Substitutions in a nanobody designed against TonB

A loop proline of the target, held between a leucine and a phenylalanine of the starting nanobody (VHH), was the landmark of the site examined here. The target was Protein TonB from Catalinimonas alkaloidigena, and the site spread from its loops onto neighbouring helices and a strand. All structures and binding effects described here were inferred by computation, and none was observed experimentally.

Target sequence: MPEPVGGKAAFGNYLSKTLTYPKLARKEKIQGRVFVEFIVEKDGSLTNARIVKGIGGGCDEEALKAINASSPWIPGKHEGTLTRVRMIIPITFTL

Starting nanobody: EVQLVESGGGLVQPGGSLRLSCAASGRTSGVHSAGWYRQAPGKGRELVAGILLRGGSTGYADSVKGRFTISRDNAKNTLYLQMNSLRPEDTAVYYCAFFSLRESRSRIVTYYYWGQGTLVTVSS

In silico complex, binder last:
Amino acid sequence: MPEPVGGKAAFGNYLSKTLTYPKLARKEKIQGRVFVEFIVEKDGSLTNARIVKGIGGGCDEEALKAINASSPWIPGKHEGTLTRVRMIIPITFTL
Amino acid sequence: EVQLVESGGGLVQPGGSLRLSCAASGRTSGVHSAGWYRQAPGKGRELVAGILLRGGSTGYADSVKGRFTISRDNAKNTLYLQMNSLRPEDTAVYYCAFFSLRESRSRIVTYYYWGQGTLVTVSS
């Protein structure tokens, strides 16, 4: 399976440092999880990033920026061969 | 507007070491990560190592774990790849890449800046 640079723990730390709570979302007290779908290509690049379930208030855009800025990822393998992998990652916004 | 120049490649015997450098110039303010790639003859380009410039987290392809180390000079926009215990299968042209976000027509995409490459040959 693909892994972010630094592994899962470092990815969580990366998100906490990178995500900015949008002013509108904070004002309207919007919280929840934004689900981002993307493909990790064989070369570790991220393509086709999109929101499959969002919460609005600007959070969806912040989640997309954070995912794209986490590239490259270590690509996935299937039986020893590099392969494209579709990922869905929840990005949590909590006040 | 980012220009990348790799150096440090050459011929080395199996078991040897090389240190690759990638000097970046131009406007790098939007760059969020960097990496080293390699391309052997007849093969596609593969990610060797990546680094997030914020926080310094690193990741490696399985084929080079424990042998290669990616690092960055904090005072300069210079990326390094220390390659130890080199094997003939490490023979390739090595490219550095810098990654930035680009906003185009309400889309956010990753834009890549590439160097010209530096050849590493591992042979007896």
């Amino acid at each position: 399976m693909p892994e972010p640079v630094g592994g899962k723990a470092a990815f969580g730390n990366y998100l906490s440092k990178t995500l900015t709570y949008p002013k509108l979302a904070r004002k309207e007290k919007i919280q929840g999880r934004v689900f981002v779908e993307f493909i990790v290509e064989k070369d570790g690049s991220l393509t086709n990033a999109r929101i499959v379930k969002g919460i609005g208030g600007g959070c969806d855009e912040e989640a997309l920026k954070a995912i794209n800025a986490s590239s490259p990822w270590i690509p996935g393998k299937h039986e020893g061969t590099l392969t494209r992998v579709r990922m869905i990652i929840p990005i949590t916004f909590t006040l | 507007e980012v220009q990348l120049v790799e150096s440090g490649g050459g011929l080395v015997q199996p078991g040897g070491s090389l240190r690759l450098s990638c000097a970046a110039s131009g406007r790098t303010s939007g760059v969020h990560s960097a990496g080293w790639y390699r391309q052997a003859p007849g093969k596609g380009r593969e990610l060797v190592a990546g680094i997030l410039l914020r926080g310094g987290s690193t990741g490696y392809a399985d084929s080079v774990k424990g042998r290669f180390t990616i690092s960055r000079d904090n005072a300069k926009n210079t990326l390094y790849l220390q390659m130890n215990s080199l094997r003939p299968e490490d023979t390739a042209v090595y490219y550095c890449a810098f990654f930035s976000l680009r906003e185009s027509r309400s889309r956010i995409v990753t834009y890549y800046y590439w160097g010209q490459g530096t050849l590493v040959t591992v042979s007896s």

Numbering is sequential along each chain and follows no antibody scheme, and residues belong to the nanobody unless assigned to TonB. In the starting model, framework L47 and CDR3 F99 flanked that proline, TonB P72, while CDR1 and CDR2 formed hydrogen bonds to the target's backbone.

1. The substitutions V109T/T110S altered CDR3, where V109 made no lasting contact and T110 only grazed TonB N68 and S71. The model expected binding to rise, and the mutant replaced the starting nanobody as the best design so far. T109 remained off the target and S110 brushed only TonB N68, so the contacts did not explain the gain.

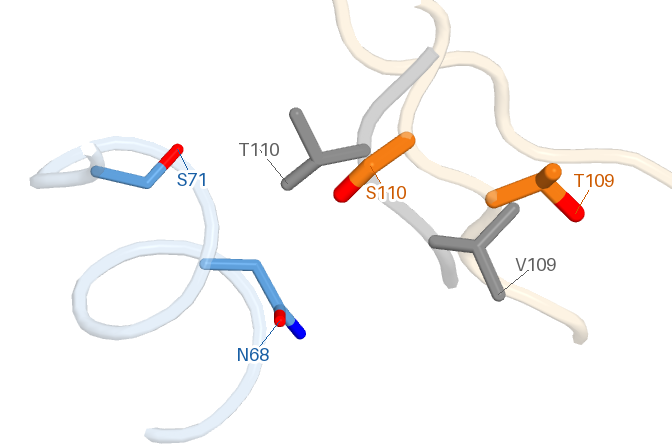
V109T/T110S near TonB N68 and S71, with old side chains in gray, new ones in orange and target residues in blue. Here and below, any dashes link polar atoms that lie close in one sampled model; only those that persist from model to model count as bonds in the text.

2. L52T/E103Y replaced a CDR2 leucine that rested on TonB V5, Y14 and S70, and a CDR3 glutamate that formed a salt bridge with TonB K65. Predicted binding was far weaker than for the best design so far. T52 scarcely reached TonB V5, Y103 found no stable partner, and S57 lost its packing against TonB V5. The loss of both nonpolar contact and a charge pair probably contributed, though their shares could not be separated.

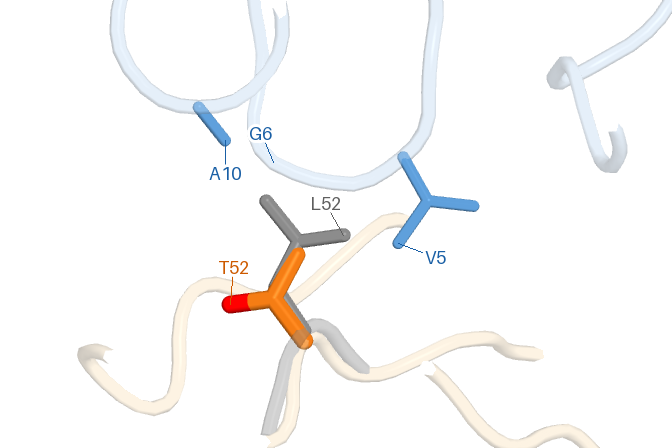
L52T near TonB V5, G6 and A10, with the old binder overlaid on the new pose.

3. G59V added a side chain to a CDR2 glycine that lightly touched TonB V5, G6 and I74. Against the best design so far, the mutant ranked far lower in computed binding. V59 did pack against TonB V5 and I74, so added contact was no guarantee of improvement. A branched side chain may have crowded this close approach or strained a backbone suited to glycine.

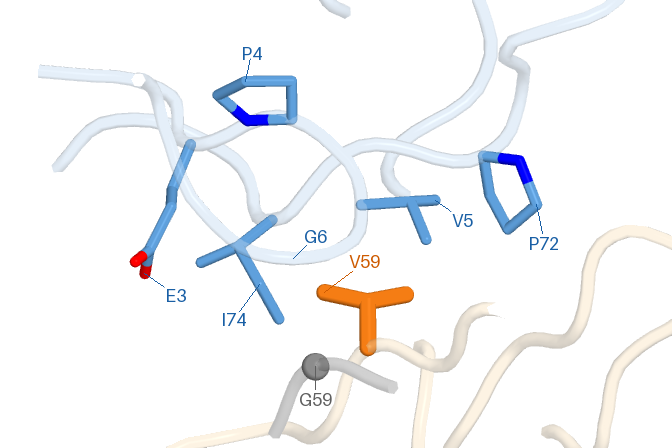
G59V among TonB residues including V5, G6, P72 and I74.

4. H32M/I108D changed a CDR1 histidine that lay against TonB A69 and hydrogen-bonded to its backbone, and a CDR3 isoleucine that covered TonB L64, K65 and N68. The mutant was expected to fall far short of the best design so far. M32 kept the packing without the bond, and D108 made no lasting contact. Framework Y37 lost its bond to TonB D43, although L101 gained contact with TonB K65 and Y112 a bond to TonB S71. A short carboxylate side chain probably suited the nonpolar part of this helix poorly, but neither substitution was isolated.

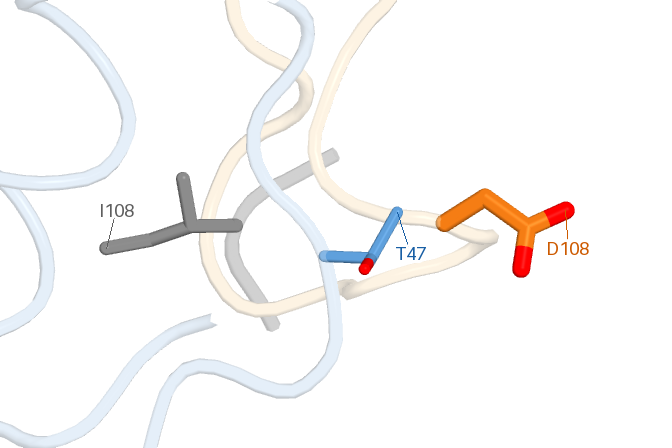
I108D with TonB T47, the old binder being overlaid on the new pose.

5. H32Y/T58L replaced the same histidine at TonB A69, together with a CDR2 threonine whose backbone bonded to that of TonB G6. The pair greatly weakened predicted affinity. L58 preserved the backbone bond, whereas Y32 packed against TonB A69 without bonding to it. New contacts from F99 and Y112 to TonB S71 did not compensate. Both replacements of H32 had thus removed its hydrogen bond, which suggested that the bond mattered, although each came with a second substitution.

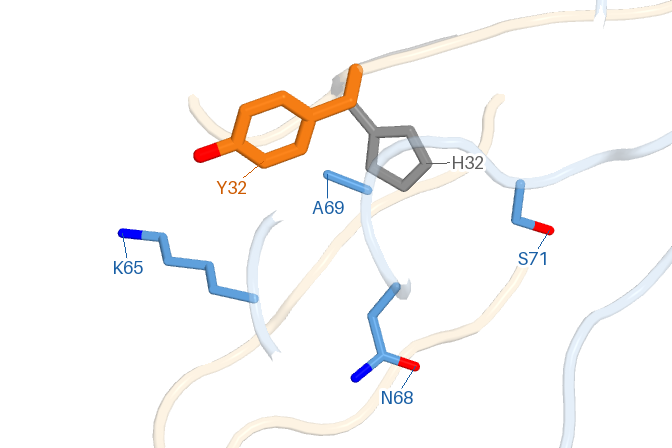
H32Y beside TonB K65, N68, A69 and S71.

6. I108L exchanged the isoleucine lying on TonB L64, K65 and N68 for its isomer. The model expected binding to rise, and the substitution was carried forward. L108 retained TonB L64 and K65 but no longer packed against TonB N68. Moving the branch farther from the backbone may have improved the fit against the target's leucine and the hydrocarbon stem of its lysine.

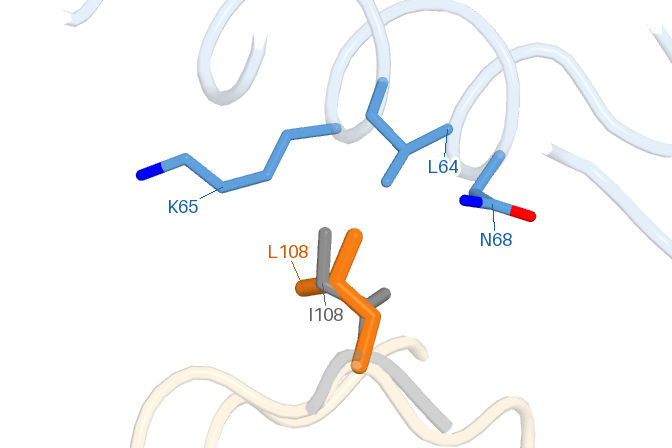
I108L beside TonB L64, K65 and N68.

7. G55I/Y111E altered a CDR2 glycine and a CDR3 tyrosine, neither in steady contact with the target. Modelled binding was stronger, and this mutant became the best design so far. I55 packed against TonB A10 and Y14, while E111 stayed unengaged. R54 also reached TonB T18, and S57 exchanged its packing against TonB V5 for a hydrogen bond to that residue's backbone. Covering a nonpolar patch of helix was the likeliest explanation, although a contribution from E111 could not be excluded.

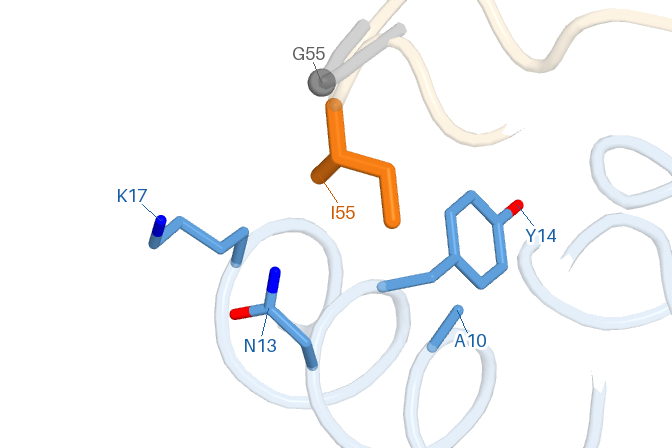
G55I beside TonB A10, N13, Y14 and K17.

8. S110T restored the original threonine at a CDR3 position where serine now had no persistent contact. The mutant ranked below the best design so far in predicted binding. T110 made no steady contact either, so the interface offered no explanation. The extra methyl group may have affected the conformation of the loop.

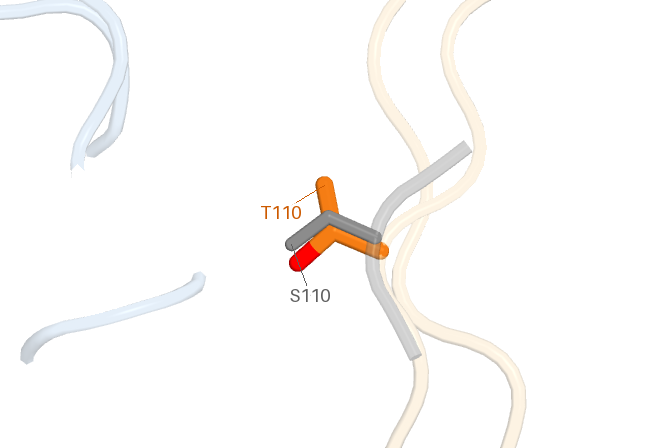
S110T, with no target residue close enough to be drawn.

9. L108I/S110T reverted both the leucine on TonB L64 and K65 and the unengaged serine. The mutant was expected to bind less well than the best design so far. I108 added packing against TonB N68, T110 grazed TonB N68 and S71, and H32 lost its packing against TonB S71. The result agreed with the preferences for leucine and serine seen separately in mutants 6 and 8.

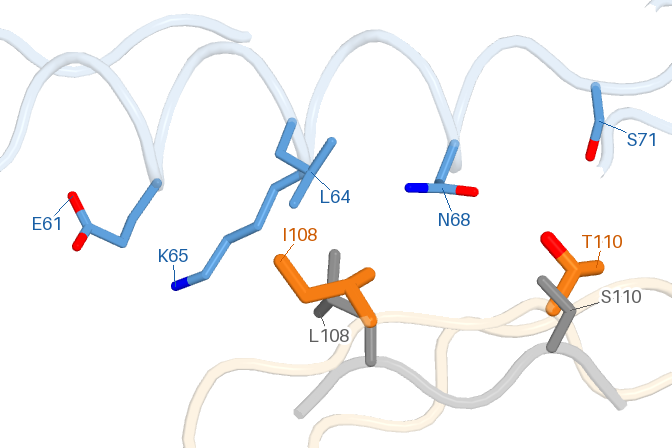
L108I/S110T near TonB E61, L64, K65, N68 and S71.

10. S57T/S100R changed the CDR2 serine bonded to the backbone of TonB V5 and a CDR3 serine with no regular target partner. The pair weakened computed affinity. T57 packed against TonB V5 and A10 in place of the bond, and R100 made no lasting contact. Three other interactions disappeared: R54 with TonB T18, E103 with TonB K65, and L108 with TonB L64. Either substitution may have shifted how the loops sat on the target.

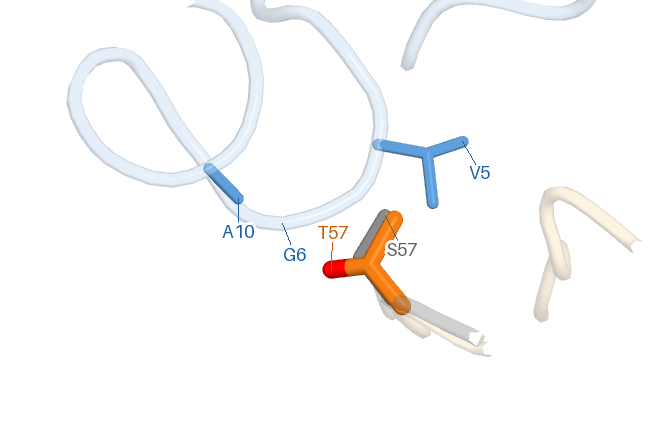
S57T beside TonB V5, G6 and A10.

11. R54K/E103D conserved the charge at both positions. R54 in CDR2 had lain against TonB K17 and T18 and bonded to the backbone of the former, while E103 paired with TonB K65. The model expected binding to hold, and the mutant was not adopted. K54 kept only the packing against TonB K17, and D103 preserved the salt bridge. The charge pair apparently tolerated a shorter acid, and arginine's extra contacts seemed to add little.

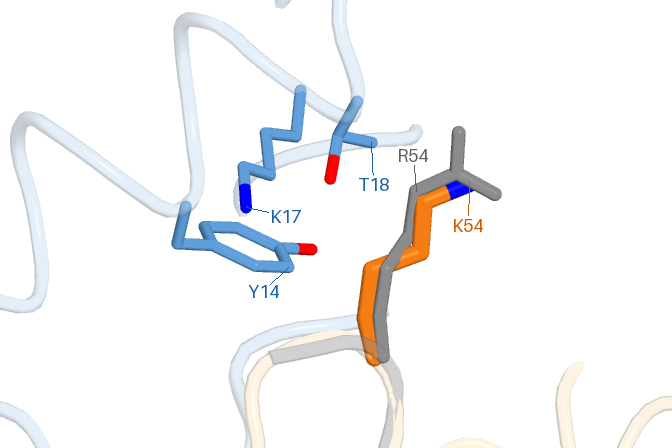
R54K beside TonB Y14, K17 and T18.

12. S57T/L108I replaced the serine bonded to TonB V5 and the leucine resting on TonB L64 and K65. Predicted binding was weaker than for the best design so far. T57 again traded the hydrogen bond for packing against TonB V5 and A10, and I108 held only TonB K65. Since isoleucine was already disfavored at 108, the cost of T57 remained uncertain.

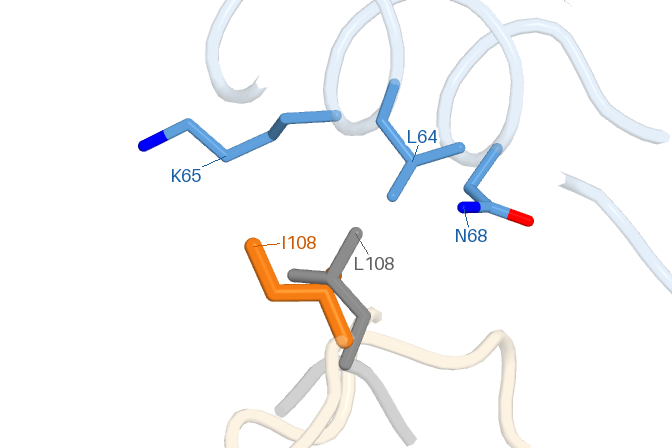
L108I beside TonB L64, K65 and N68.

13. S57T/S110T added a methyl group to each of two serines, the first bonded to TonB V5 and the second free of steady contact. The mutant ranked lower in modelled binding than the best design so far. T57 touched TonB V5 without the bond, T110 remained unengaged, and L101 lost contact with TonB A69. Every T57 mutant had lacked this bond, but S110T alone could have accounted for the decline.

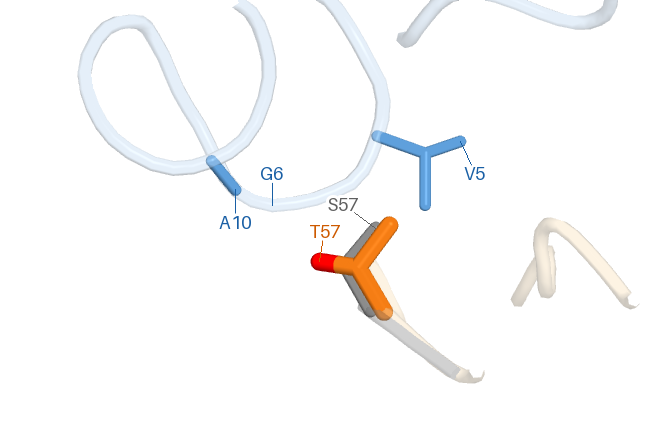
S57T near TonB V5, G6 and A10.

14. S106R placed a long, positively charged side chain at a CDR3 position with no stable target contact. It left predicted affinity about as it was and was not retained. R106 also found no partner, which probably explained the tolerance.

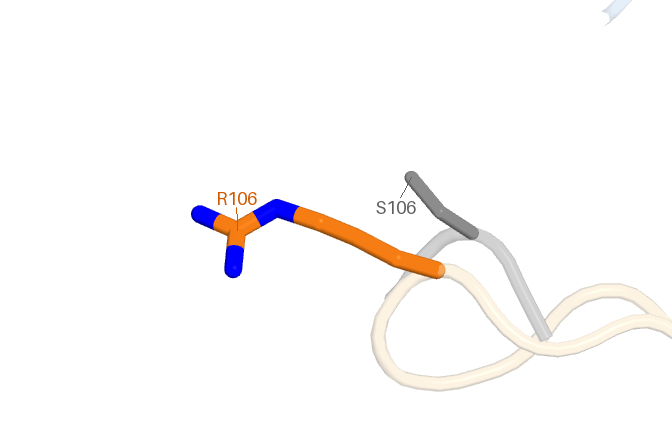
S106R, with no target residue near enough to be drawn.

15. R54K alone replaced the arginine that touched TonB K17 and T18 and bonded to the target's backbone. The mutant was expected roughly to equal the best design so far, which was kept. K54 again packed only against TonB K17, supporting the inference that arginine's other contacts were dispensable.

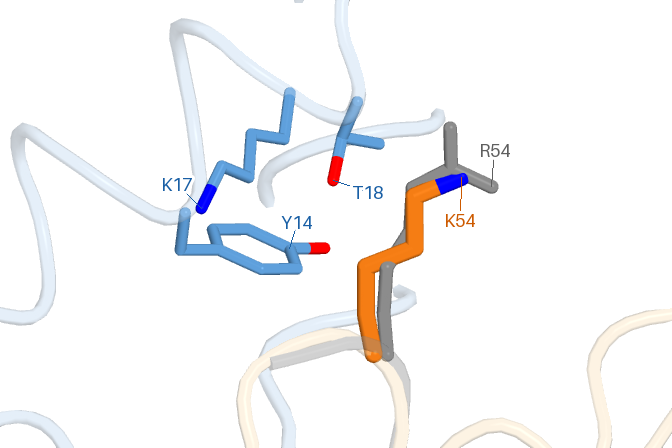
R54K near TonB Y14, K17 and T18.

16. E103I/S110T changed the glutamate paired with TonB K65 and the unengaged serine. The model expected binding to fall. I103 had no lasting contact, and T110 only brushed TonB N68. Losing the salt bridge was a plausible cost, although S110T had been unfavorable by itself.

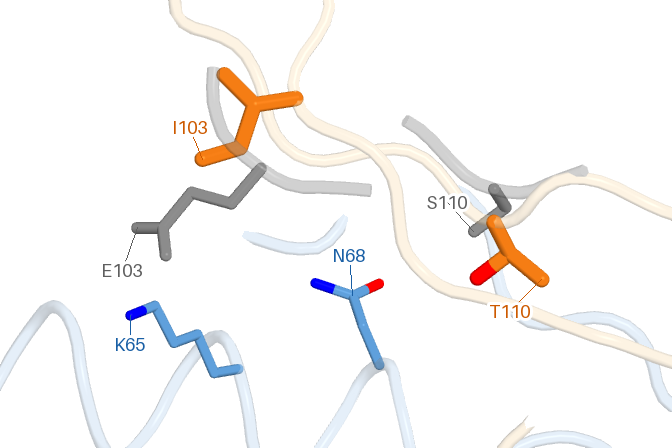
E103I/S110T near TonB K65 and N68.

17. I55L/L108I swapped isomers at two positions, the first lying on TonB A10 and Y14 and the second on TonB L64 and K65. Computed binding was weaker than for the best design so far. L55 kept only TonB Y14, R54 lost TonB T18, and S57 returned from bonding to packing at TonB V5. I108 kept both partners, and its backbone and S110 each gained a hydrogen bond with TonB N68. A poorer fit of CDR2 may have added to the cost of isoleucine at 108.

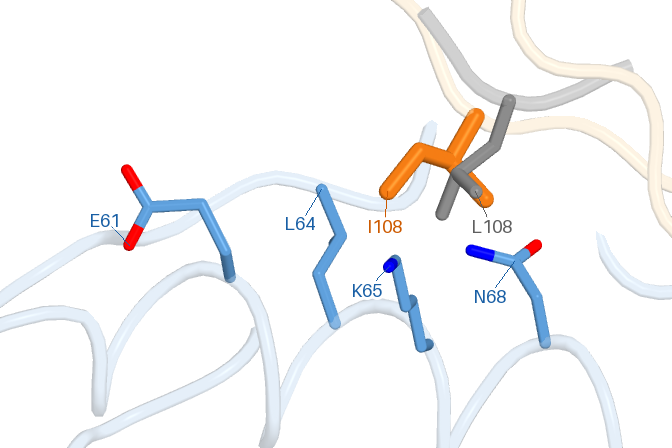
L108I near TonB E61, L64, K65 and N68.

18. I51M altered a CDR2 residue that only skimmed TonB V5. The mutant ranked about equally with the best design so far in predicted binding and was not carried forward. M51 made the same marginal contact, suggesting that either hydrophobic side chain could serve here.

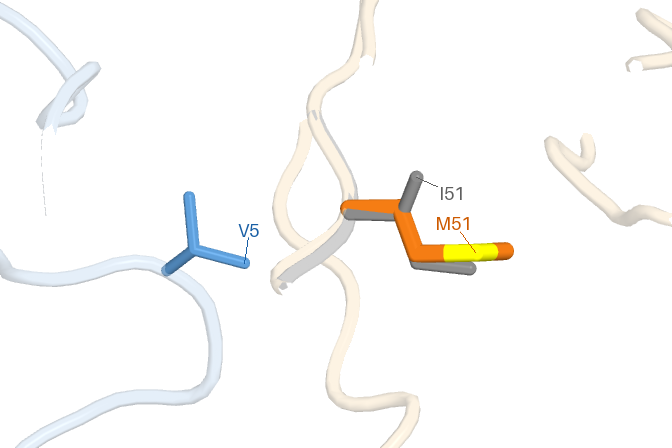
I51M beside TonB V5.

19. G59A/L101Y enlarged both the glycine close to TonB V5, G6 and I74 and the CDR3 leucine lying on TonB N68 and A69. The pair greatly weakened predicted affinity. The model could not place the nanobody reliably, so no new contacts could be assigned. Crowding at 59 would agree with the G59V result, but the bulky tyrosine could equally have been responsible.

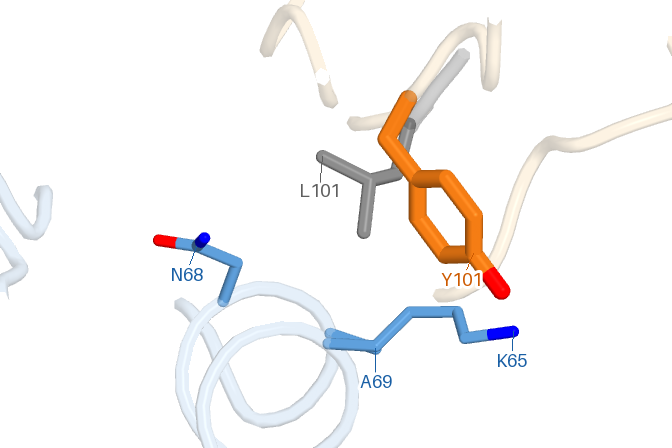
L101Y with TonB K65, N68 and A69.

The best design overall was mutant 7, which carried G55I/I108L/V109T/T110S/Y111E. It ranked far above the starting nanobody in predicted binding, and its interface was modelled with confidence.

Final nanobody: EVQLVESGGGLVQPGGSLRLSCAASGRTSGVHSAGWYRQAPGKGRELVAGILLRIGSTGYADSVKGRFTISRDNAKNTLYLQMNSLRPEDTAVYYCAFFSLRESRSRLTSEYYWGQGTLVTVSS

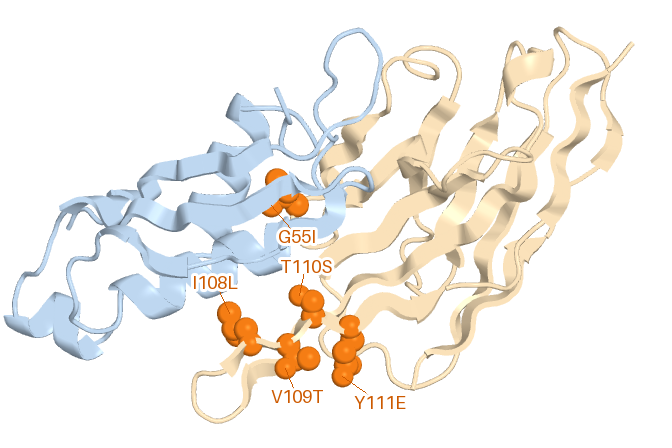
The final complex, with TonB in pale blue, the nanobody in pale orange and the side chains that differ from the start as orange spheres.

Taken together, the predictions favored a binder that combined hydrogen bonds to the target's backbone with closely fitted nonpolar side chains. H32, S33, Y37, S57 and T58 bonded to the backbone of TonB A69, S71, D43, V5 and G6, respectively. L47 and F99 enclosed TonB P72, L52 and I55 covered the patch around TonB V5, A10 and Y14, and L101 and L108 lay along the helix from TonB L64 to A69. An acid at 103, either glutamate or aspartate, paired with TonB K65.

The clearest computed preferences, each isolated by a single substitution, were for glycine over valine at 59, leucine over isoleucine at 108, and serine over threonine at 110. Lysine at 54, methionine at 51 and arginine at 106 were tolerated without benefit. On the less certain evidence of paired substitutions, the predictions favored keeping H32, I55, S57 and the acid at 103, and avoiding short polar side chains at 52 and 108 or added bulk at 101.